# Designing a minibinder for a response regulator receiver protein

The target is a response regulator receiver protein from Verrucomicrobiota.

Target sequence: MHNGGSFTVLLVEDDLNDIFLVKRAFKRAHIPNPLQIVTDGEEAIHYLRGDGKYADRNHFPLPCLIVMDIKMPRKTGFEVLEWIKHDAFMKRLPVVIVSSSDQPGDVDKAYEMGANAYMIKPVDFKAVEGLFTSITHYWGLECAKPQLEPAPV

Starting binder sequence: RRRRGRRPLSPEARRYVRLIRRAMRRLARELGRIIVELTDAYLDPDGSRLHAEYRFPESGFILYLFMPAPKSSREVRRQVRADAKFLDSLARSL

Co-folded model of the target and the binder:
């Protein structure tokens, strides 16, 4: 099957309740994209680099879309975004920030660092379902394209 | 509203604003209420990215899109179509 492994959405989120809501939203909305989840910024970088277990790209495919909170332990979403946008291949990945914060400084910083969108986390399940349906469909044009499967350098 | 590192809209970006507002008016008529407004739009200093801020009055939700700036009429129409569909989907969910 030629899905390019690029159909995968990577969720970077440390809050177990938010993870549960997103998983449920994917199931109820029948979102066709595989969902991979990492719970902090350091793990997100390991996933993207293909470190350790993440070298097995059959089980941990490179994503075509990253959805990320900015407040996380060890490495913030801004640190992850900085790493992504300095990599020759990863910089093309769309990164959508979904945050509880709408502080002007955070929005400006996300923009300056190359994010593709910034939006406020909804707390209502129907809104979470609709949000993820909308973002996976909107950025799905990138997910549907054949992607290079570059070896990690 | 913040204006750091901005430049005025190009002709293509102005056309995007005009067409997306037309699409949002059409959506508002269909639903009988204003569900989303474009509250800001500008280019970054090198003109490569278009910033659009959308507000959803009923929920108070704000969406910040940071998209490649359209460079042709064809790109404008494609972007407007994609964004209008996205905004419609969000508005119905929020």
């Amino acid at each position: 099957m030629h899905n390019g492994g690029s159909f995968t959405v990577l969720l970077v989120e440390d809050d177990l309740n938010d993870i549960f809501l997103v998983k449920r939203a994917f199931k109820r909305a029948h979102i066709p994209n595989p969902l991979q989840i990492v719970t902090d910024g350091e793990e997100a970088i390991h996933y993207l680099r293909g470190d350790g277990k993440y070298a097995d790209r059959n089980h941990f495919p490179l994503p075509c879309l990253i959805v990320m909170d900015i407040k996380m332990p060890r490495k913030t979403g801004f640190e992850v975004l900085e790493w992504i946008k300095h990599d020759a291949f990863m910089k093309r990945l769309p990164v959508v920030i979904v945050s509880s914060s709408d502080q002007p400084g955070d929005v400006d910083k996300a923009y300056e660092m190359g994010a593709n969108a910034y939006m406020i986390k909804p707390v209502d399940f129907k809104a979470v379902e609709g949000l993820f349906t909308s973002i996976t469909h909107y950025w799905g044009l990138e997910c549907a394209k054949p992607q290079l499967e570059p070896a990690p350098v | 509203r913040r204006r750091r590192g901005r430049r005025p809209l190009s002709p293509e970006a102005r056309r995007y604003v005009r067409l997306i507002r037309r699409a949002m008016r059409r959506l508002a008529r269909e639903l009988g209420r204003i569900i989303v407004e474009l509250t800001d739009a500008y280019l970054d200093p090198d003109g490569s990215r278009l910033h659009a801020e959308y507000r959803f009055p009923e929920s108070g939700f704000i969406l910040y899109l940071f998209m490649p700036a359209p460079k042709s009429s064809r790109e404008v129409r494609r972007q407007v179509r994609a964004d209008a569909k996205f905004l419609d989907s969000l508005a119905r969910s929020l």

All structures and binding effects described here are computed, not measured.

## Step 1

What happens when the binder takes I62Y in strand 3 and F86L in helix 2?

Predicted binding is about the same, so the starting binder remains the working design. Position 62 only grazes the target with either side chain. The smaller L86 keeps target S134 and Y138 but loses W139, a loss this combination appears to tolerate.

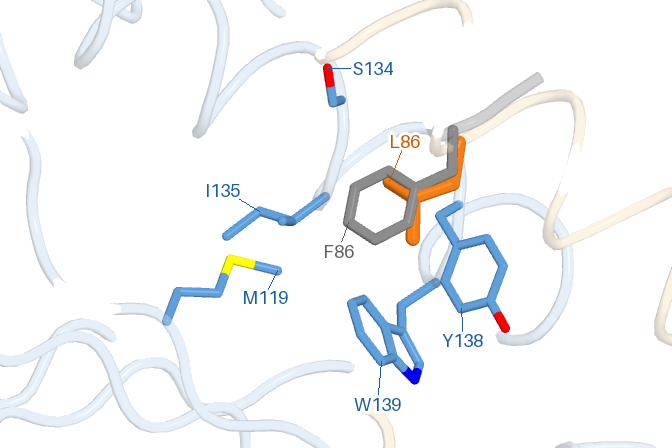
F86L near target S134, Y138 and W139, with the old side chain gray, the new one orange and target residues blue. Here and below, any dashes link polar atoms that lie close in one sampled model; only those that persist from model to model count as bonds in the text.

## Step 2

How does the binder fare with F66L in strand 3, plus A82G and F86W in helix 2?

It is a far poorer predicted binder and is discarded. No reliable bound arrangement emerges, so the new contacts are unknown. Previously, binder F66 lay against target Y111 and A115 through Y118, while A82 and F86 met target Y138. Either patch may have been disturbed.

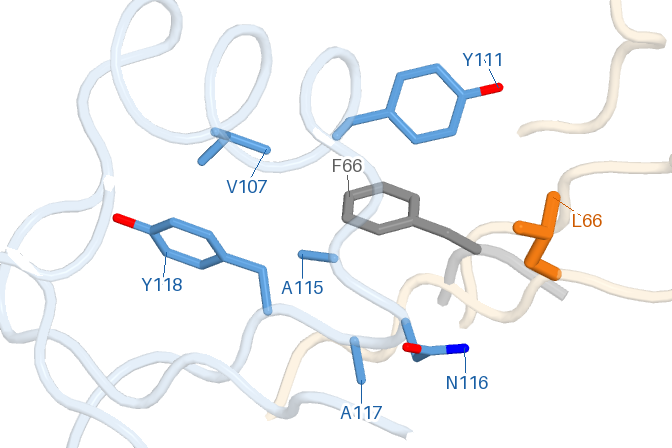
F66L with target Y111, A115, N116 and Y118.

## Step 3

What follows from I62W, Y64W and L65E, all in binder strand 3?

Predicted binding is weaker, and the mutations are dropped. W62 stays peripheral, while W64 keeps its backbone hydrogen bond to target Y118 and also reaches I120. E65 trades leucine's contact with target W139 for a hydrogen bond to Y138. Placing a charge in this nonpolar spot may cost more than that bond returns.

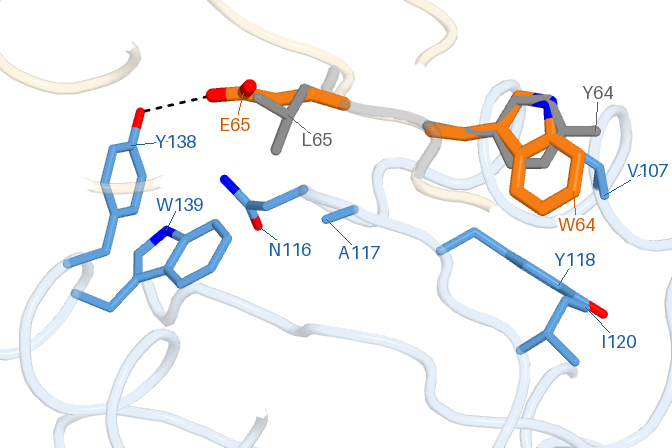
Y64W and L65E with target Y118, I120, Y138 and W139.

## Step 4

How do Q79L and S89Y in binder helix 2, with L94K at the C-terminus, affect the prediction?

The result is a much poorer predicted binder, which is set aside. L79 cannot make glutamine's hydrogen bond to target Y138. Y89 replaces serine's bond to target S134 with packing against T133, S134 and H137, and position 94 remains marginal. The lost bonds may matter, although binder F61 and L65 also lose their original packing partners.

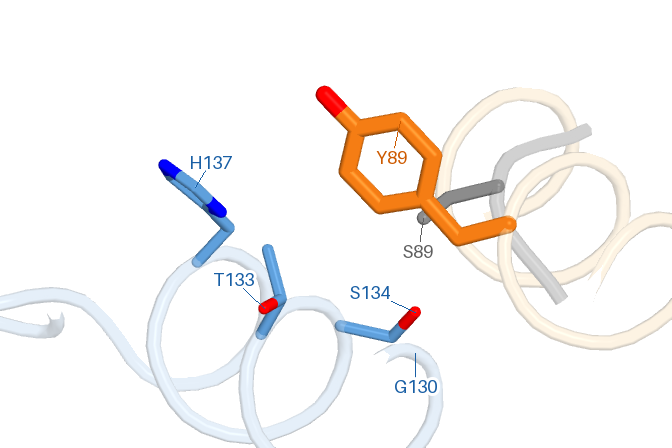
S89Y with target T133, S134 and H137.

## Step 5

What comes of Y42H in binder strand 1 and S93A in helix 2?

Predicted binding is stronger, and this becomes the working design. H42 brushes target Y111, where tyrosine made no lasting contact, and A93 rests against target G130 as serine did. Alanine generally favors helices, but these modest contact changes do not explain the gain.

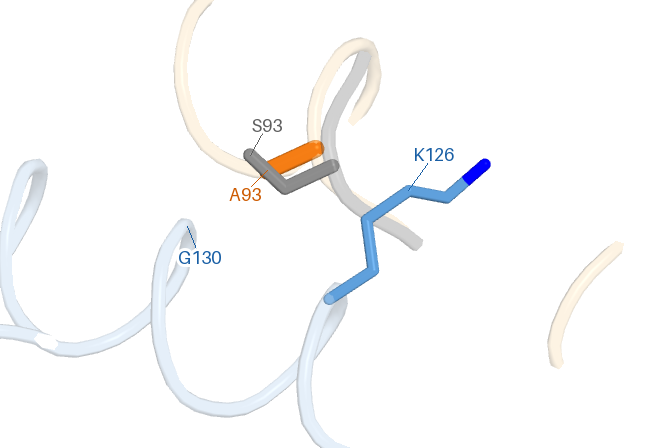
S93A with target K126 and G130.

## Step 6

What happens with F61K, L63A and F66M along binder strand 3?

Predicted binding is far weaker, so none is kept. K61 and A63 both give up close packing with target M119. M66 retains the backbone hydrogen bond to target N116 but loses A117 and Y118, and binder R49 lets go of target Y111. Stripping hydrophobic bulk from this strand probably loosens the fit.

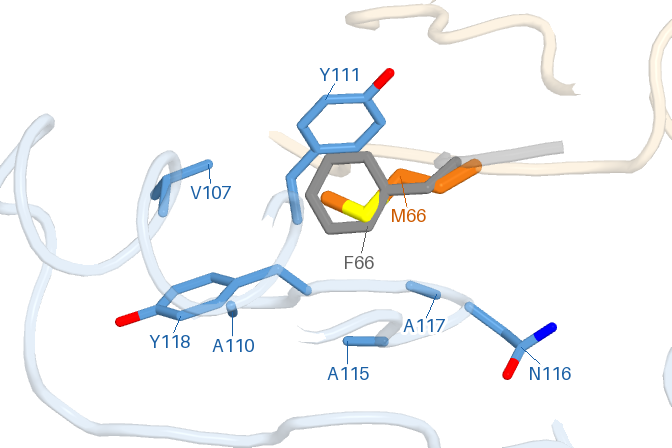
F66M with target Y111, N116, A117 and Y118.

## Step 7

How does the binder respond to D44G in a loop and R49A in strand 2?

It becomes a poorer predicted binder, and the pair is dropped. Both original residues touched target Y111 and formed hydrogen bonds with it. G44 now only skims it, while A49 still packs there but has no side-chain donor for its backbone. These polar links appear to be useful.

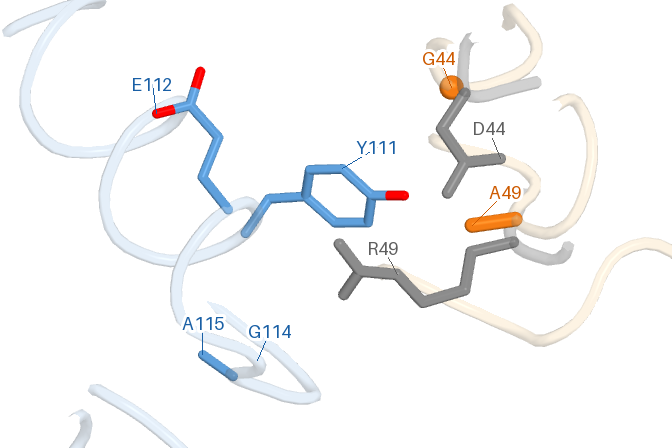
R49A and D44G with target Y111, G114 and A115.

## Step 8

What is the effect of L43F in binder strand 1, L65Y in strand 3 and A93L in helix 2?

Predicted binding is much weaker, and the working design stands. F43 loses a faint touch on target Y111. Y65 keeps target W139 and adds packing and a hydrogen bond with Y138, while L93 reaches T133 as well as G130. The added contacts do not account for the decline, though crowding by a larger side chain is possible.

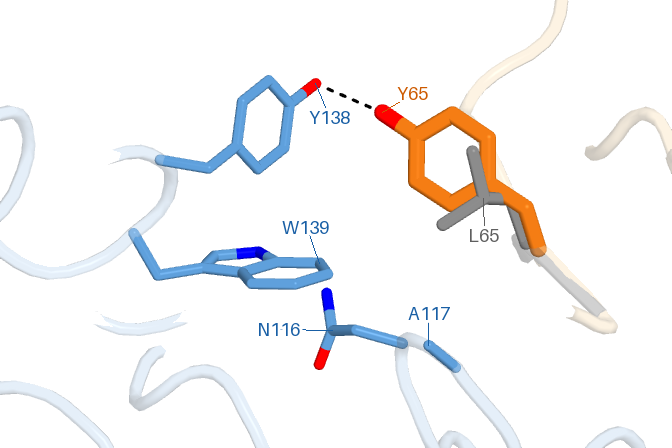
L65Y with target Y138 and W139.

## Step 9

Where do D44N in the binder's loop and A93S in helix 2 leave the design?

Predicted binding is essentially unchanged, and neither is adopted. N44 preserves the packing and backbone hydrogen bond with target Y111, suggesting that aspartate's charge is dispensable. S93 meets target G130 just as alanine does, which hints that S93A alone did not drive step 5.

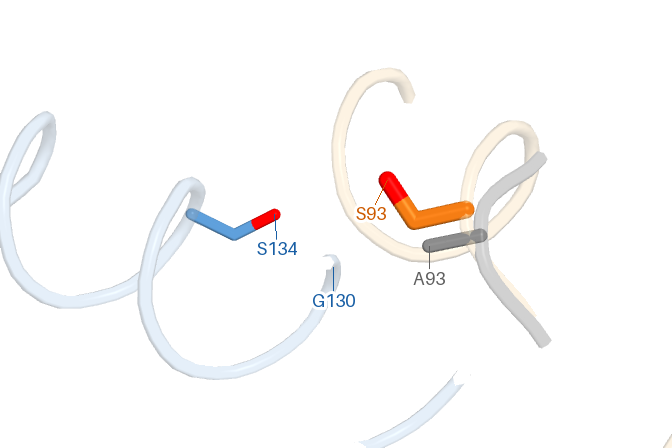
A93S with target G130 and S134.

## Step 10

What do A82Q, K85N and A93Y do in binder helix 2?

They leave predicted binding about level and are not carried forward. Q82 exchanges a light touch on target Y138 for packing with L141, and position 85 has no stable partner before or after. Y93 still lies against target G130, so this position apparently has room for a large side chain.

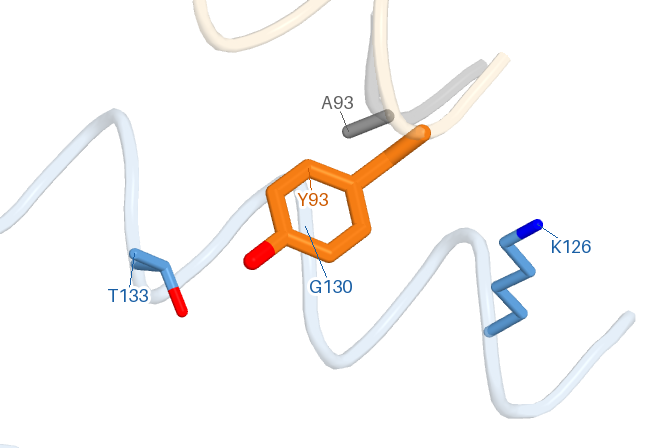
A93Y with target K126, G130 and T133.

## Step 11

How does the design fare with A82L and D83I in binder helix 2?

It is a poorer predicted binder and is not kept. L82 makes only glancing contacts. I83 touches target Y138 but cannot hydrogen-bond to it as aspartate did, and binder Q79 loses its bond to Y138 too. That tyrosine seems to favor polar partners here, despite a new salt bridge between binder R78 and target E142.

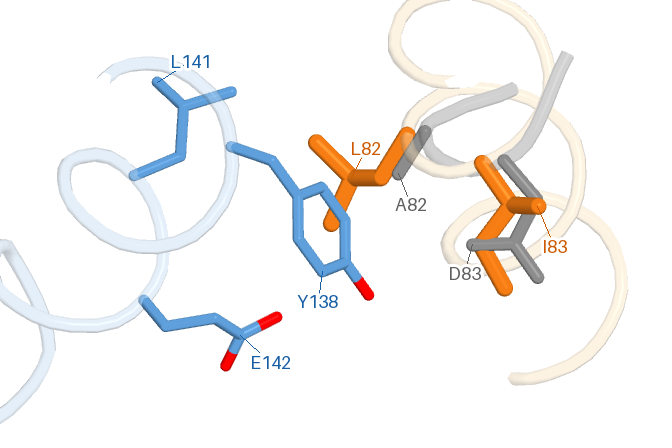
D83I and A82L with target Y138, L141 and E142.

## Step 12

What results from H51I in binder strand 2, F66P in strand 3 and A93R in helix 2?

Predicted binding is far weaker, and all are discarded. The complex cannot be modelled reliably, leaving the former contacts of H51 with target Y111 and A93 with target G130 uncertain. F66P is a plausible cause: proline lacks both the aromatic ring and the backbone NH that strands use to pair, threatening the link to target N116.

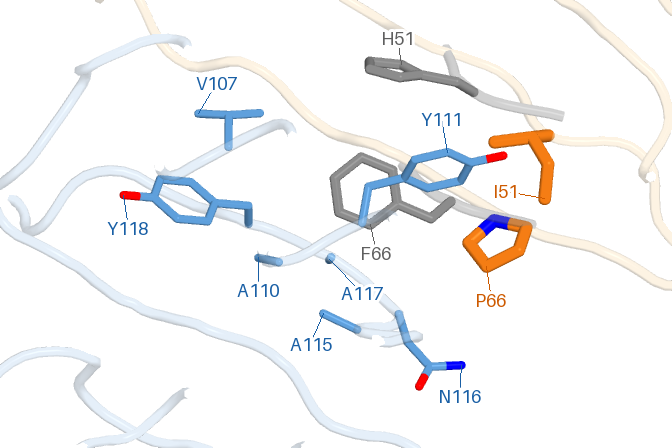
F66P and H51I with target Y111, N116 and Y118.

## Step 13

What happens with L31R in binder helix 1, H51F in strand 2 and M67I in strand 3?

This is a better predicted binder and takes over as the working design. F51 keeps histidine's contact with target Y111 and adds V107, plausibly because a nonpolar ring suits that hydrophobic pair. Binder F61 also gains target L131, and F66 gains A110. R31 stays off the interface and I67 just brushes target Y138, but no mutation is tested alone.

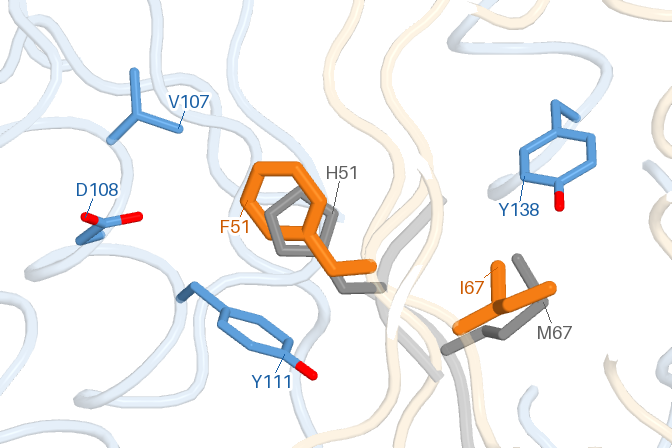
H51F and M67I with target V107, Y111 and Y138.

## Step 14

How do I62F, L65M and I67P in binder strand 3 change things?

Predicted binding holds roughly steady, so the working design is retained. F62 remains peripheral, and P67 gives up only a faint contact with target Y138. M65 keeps target W139 and adds Y138, suggesting that a flexible nonpolar chain can stand in for leucine.

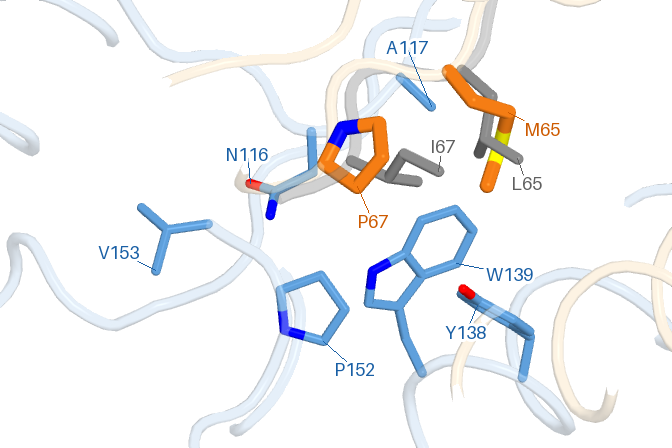
L65M and I67P with target Y138 and W139.

## Step 15

What follows from F61I in binder strand 3, with A82V and F86V in helix 2?

The design is a much poorer predicted binder and is dropped. I61 keeps target M119 but swaps L131 for P122. V82 moves closer to target Y138, while V86 loses W139. Step 1 tolerated that same loss, so the explanation may lie with position 61 or with the β-branched valines, which suit helices poorly.

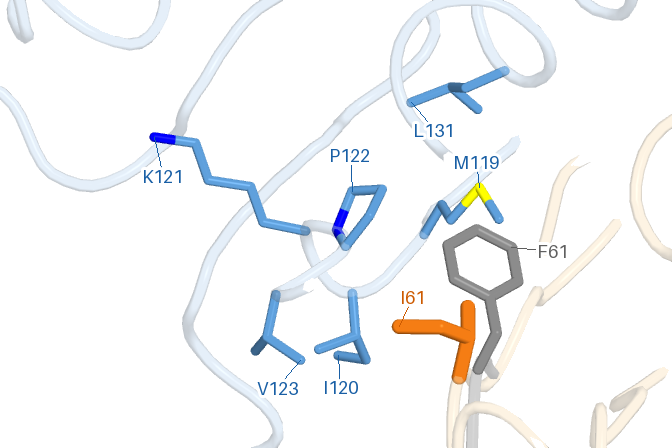
F61I with target M119, P122 and L131.

## Step 16

How does the binder fare with R49W in strand 2 and F66M in strand 3?

Predicted binding is far weaker, and neither is kept. W49 loses arginine's hydrogen bonds to target Y111 and its packing with Y111 and G114. M66 holds target A115 and N116 but releases A110, Y111, A117 and Y118. The grip around Y111 largely disappears, a likely reason for the decline.

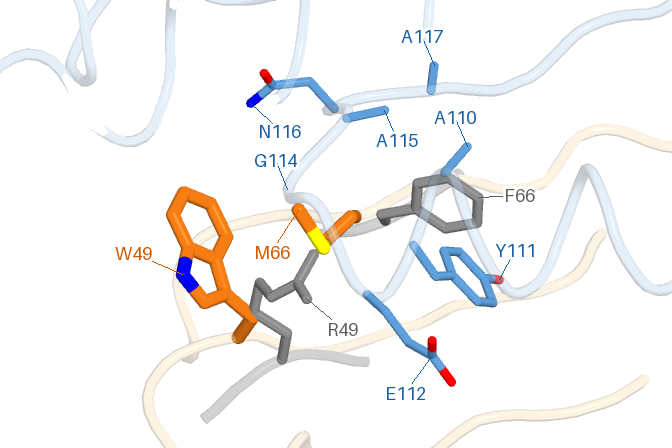
F66M and R49W with target Y111, G114, A115 and N116.

## Step 17

What comes of H42Y in binder strand 1, F51H in strand 2 and Y64R in strand 3?

They give a poorer predicted binder and are set aside. Y42 presses closer to target Y111, and R64 keeps tyrosine's contacts while adding a salt bridge to target D102. However, H51 loses target V107, and binder F61 and F66 lose their gains from step 13. This fits a preference for phenylalanine at 51 without isolating it.

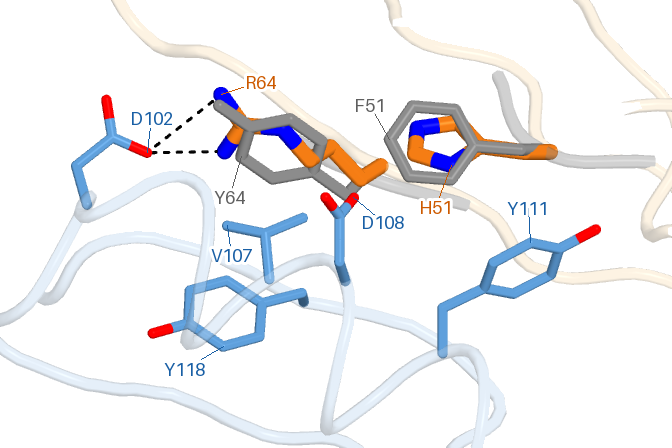
Y64R and F51H with target D102, V107, Y111 and Y118.

## Step 18

What is the effect of R49L in binder strand 2, with F61E and I62L in strand 3?

Predicted binding is weaker, so the working design stays. L49 still touches target Y111 but loses G114 and arginine's side-chain hydrogen bond. E61 abandons target M119 and L131, nonpolar residues that probably suit a carboxylate poorly. Position 62 again hardly participates.

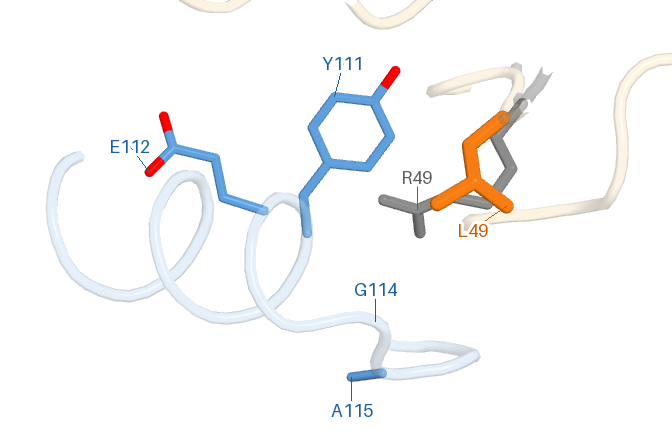
R49L with target Y111 and G114.

## The resulting design

The best design comes from step 13. It carries L31R, Y42H, H51F, M67I and S93A, is a better predicted binder than the start, and has a confidently modelled interface.

Final binder sequence: RRRRGRRPLSPEARRYVRLIRRAMRRLARERGRIIVELTDAHLDPDGSRLFAEYRFPESGFILYLFIPAPKSSREVRRQVRADAKFLDSLARAL

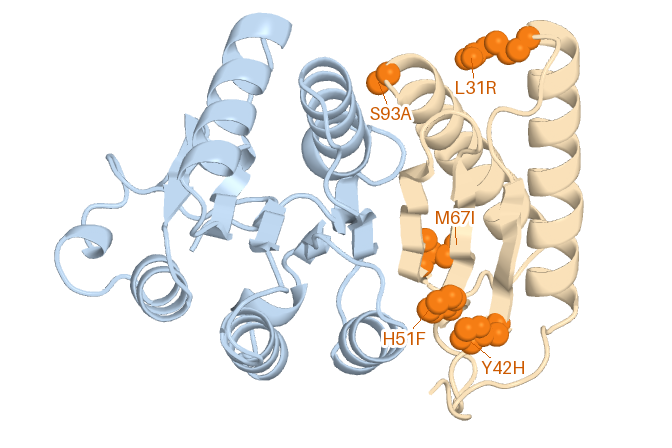
The whole final complex, with the target pale blue, the binder pale orange and side chains that differ from the start as orange spheres.

## What this target wants from a binder

Because mutations came in groups, individual preferences are inferences. The predictions favor a binder strand whose backbone pairs with the target's, joining binder Y64 to target Y118 and binder F66 to target N116. Around it they favor hydrophobic side chains: binder F66 and F51 beside target Y111, F61 and L63 against target M119, and leucine or methionine at 65 against target W139.

They also favor polar links from binder R49 and aspartate or asparagine at 44 to target Y111, from binder Q79 and D83 to target Y138, and from binder S89 to target S134. Helix 2 adds nonpolar packing through phenylalanine or leucine at 86 and L90 against target L131. Binder positions 62, 67 and 93 look more permissive.

The predictions argue against replacing F61, F66 or R49, putting a charge on the nonpolar patch, or trading the helix's hydrogen bonds for hydrophobic bulk.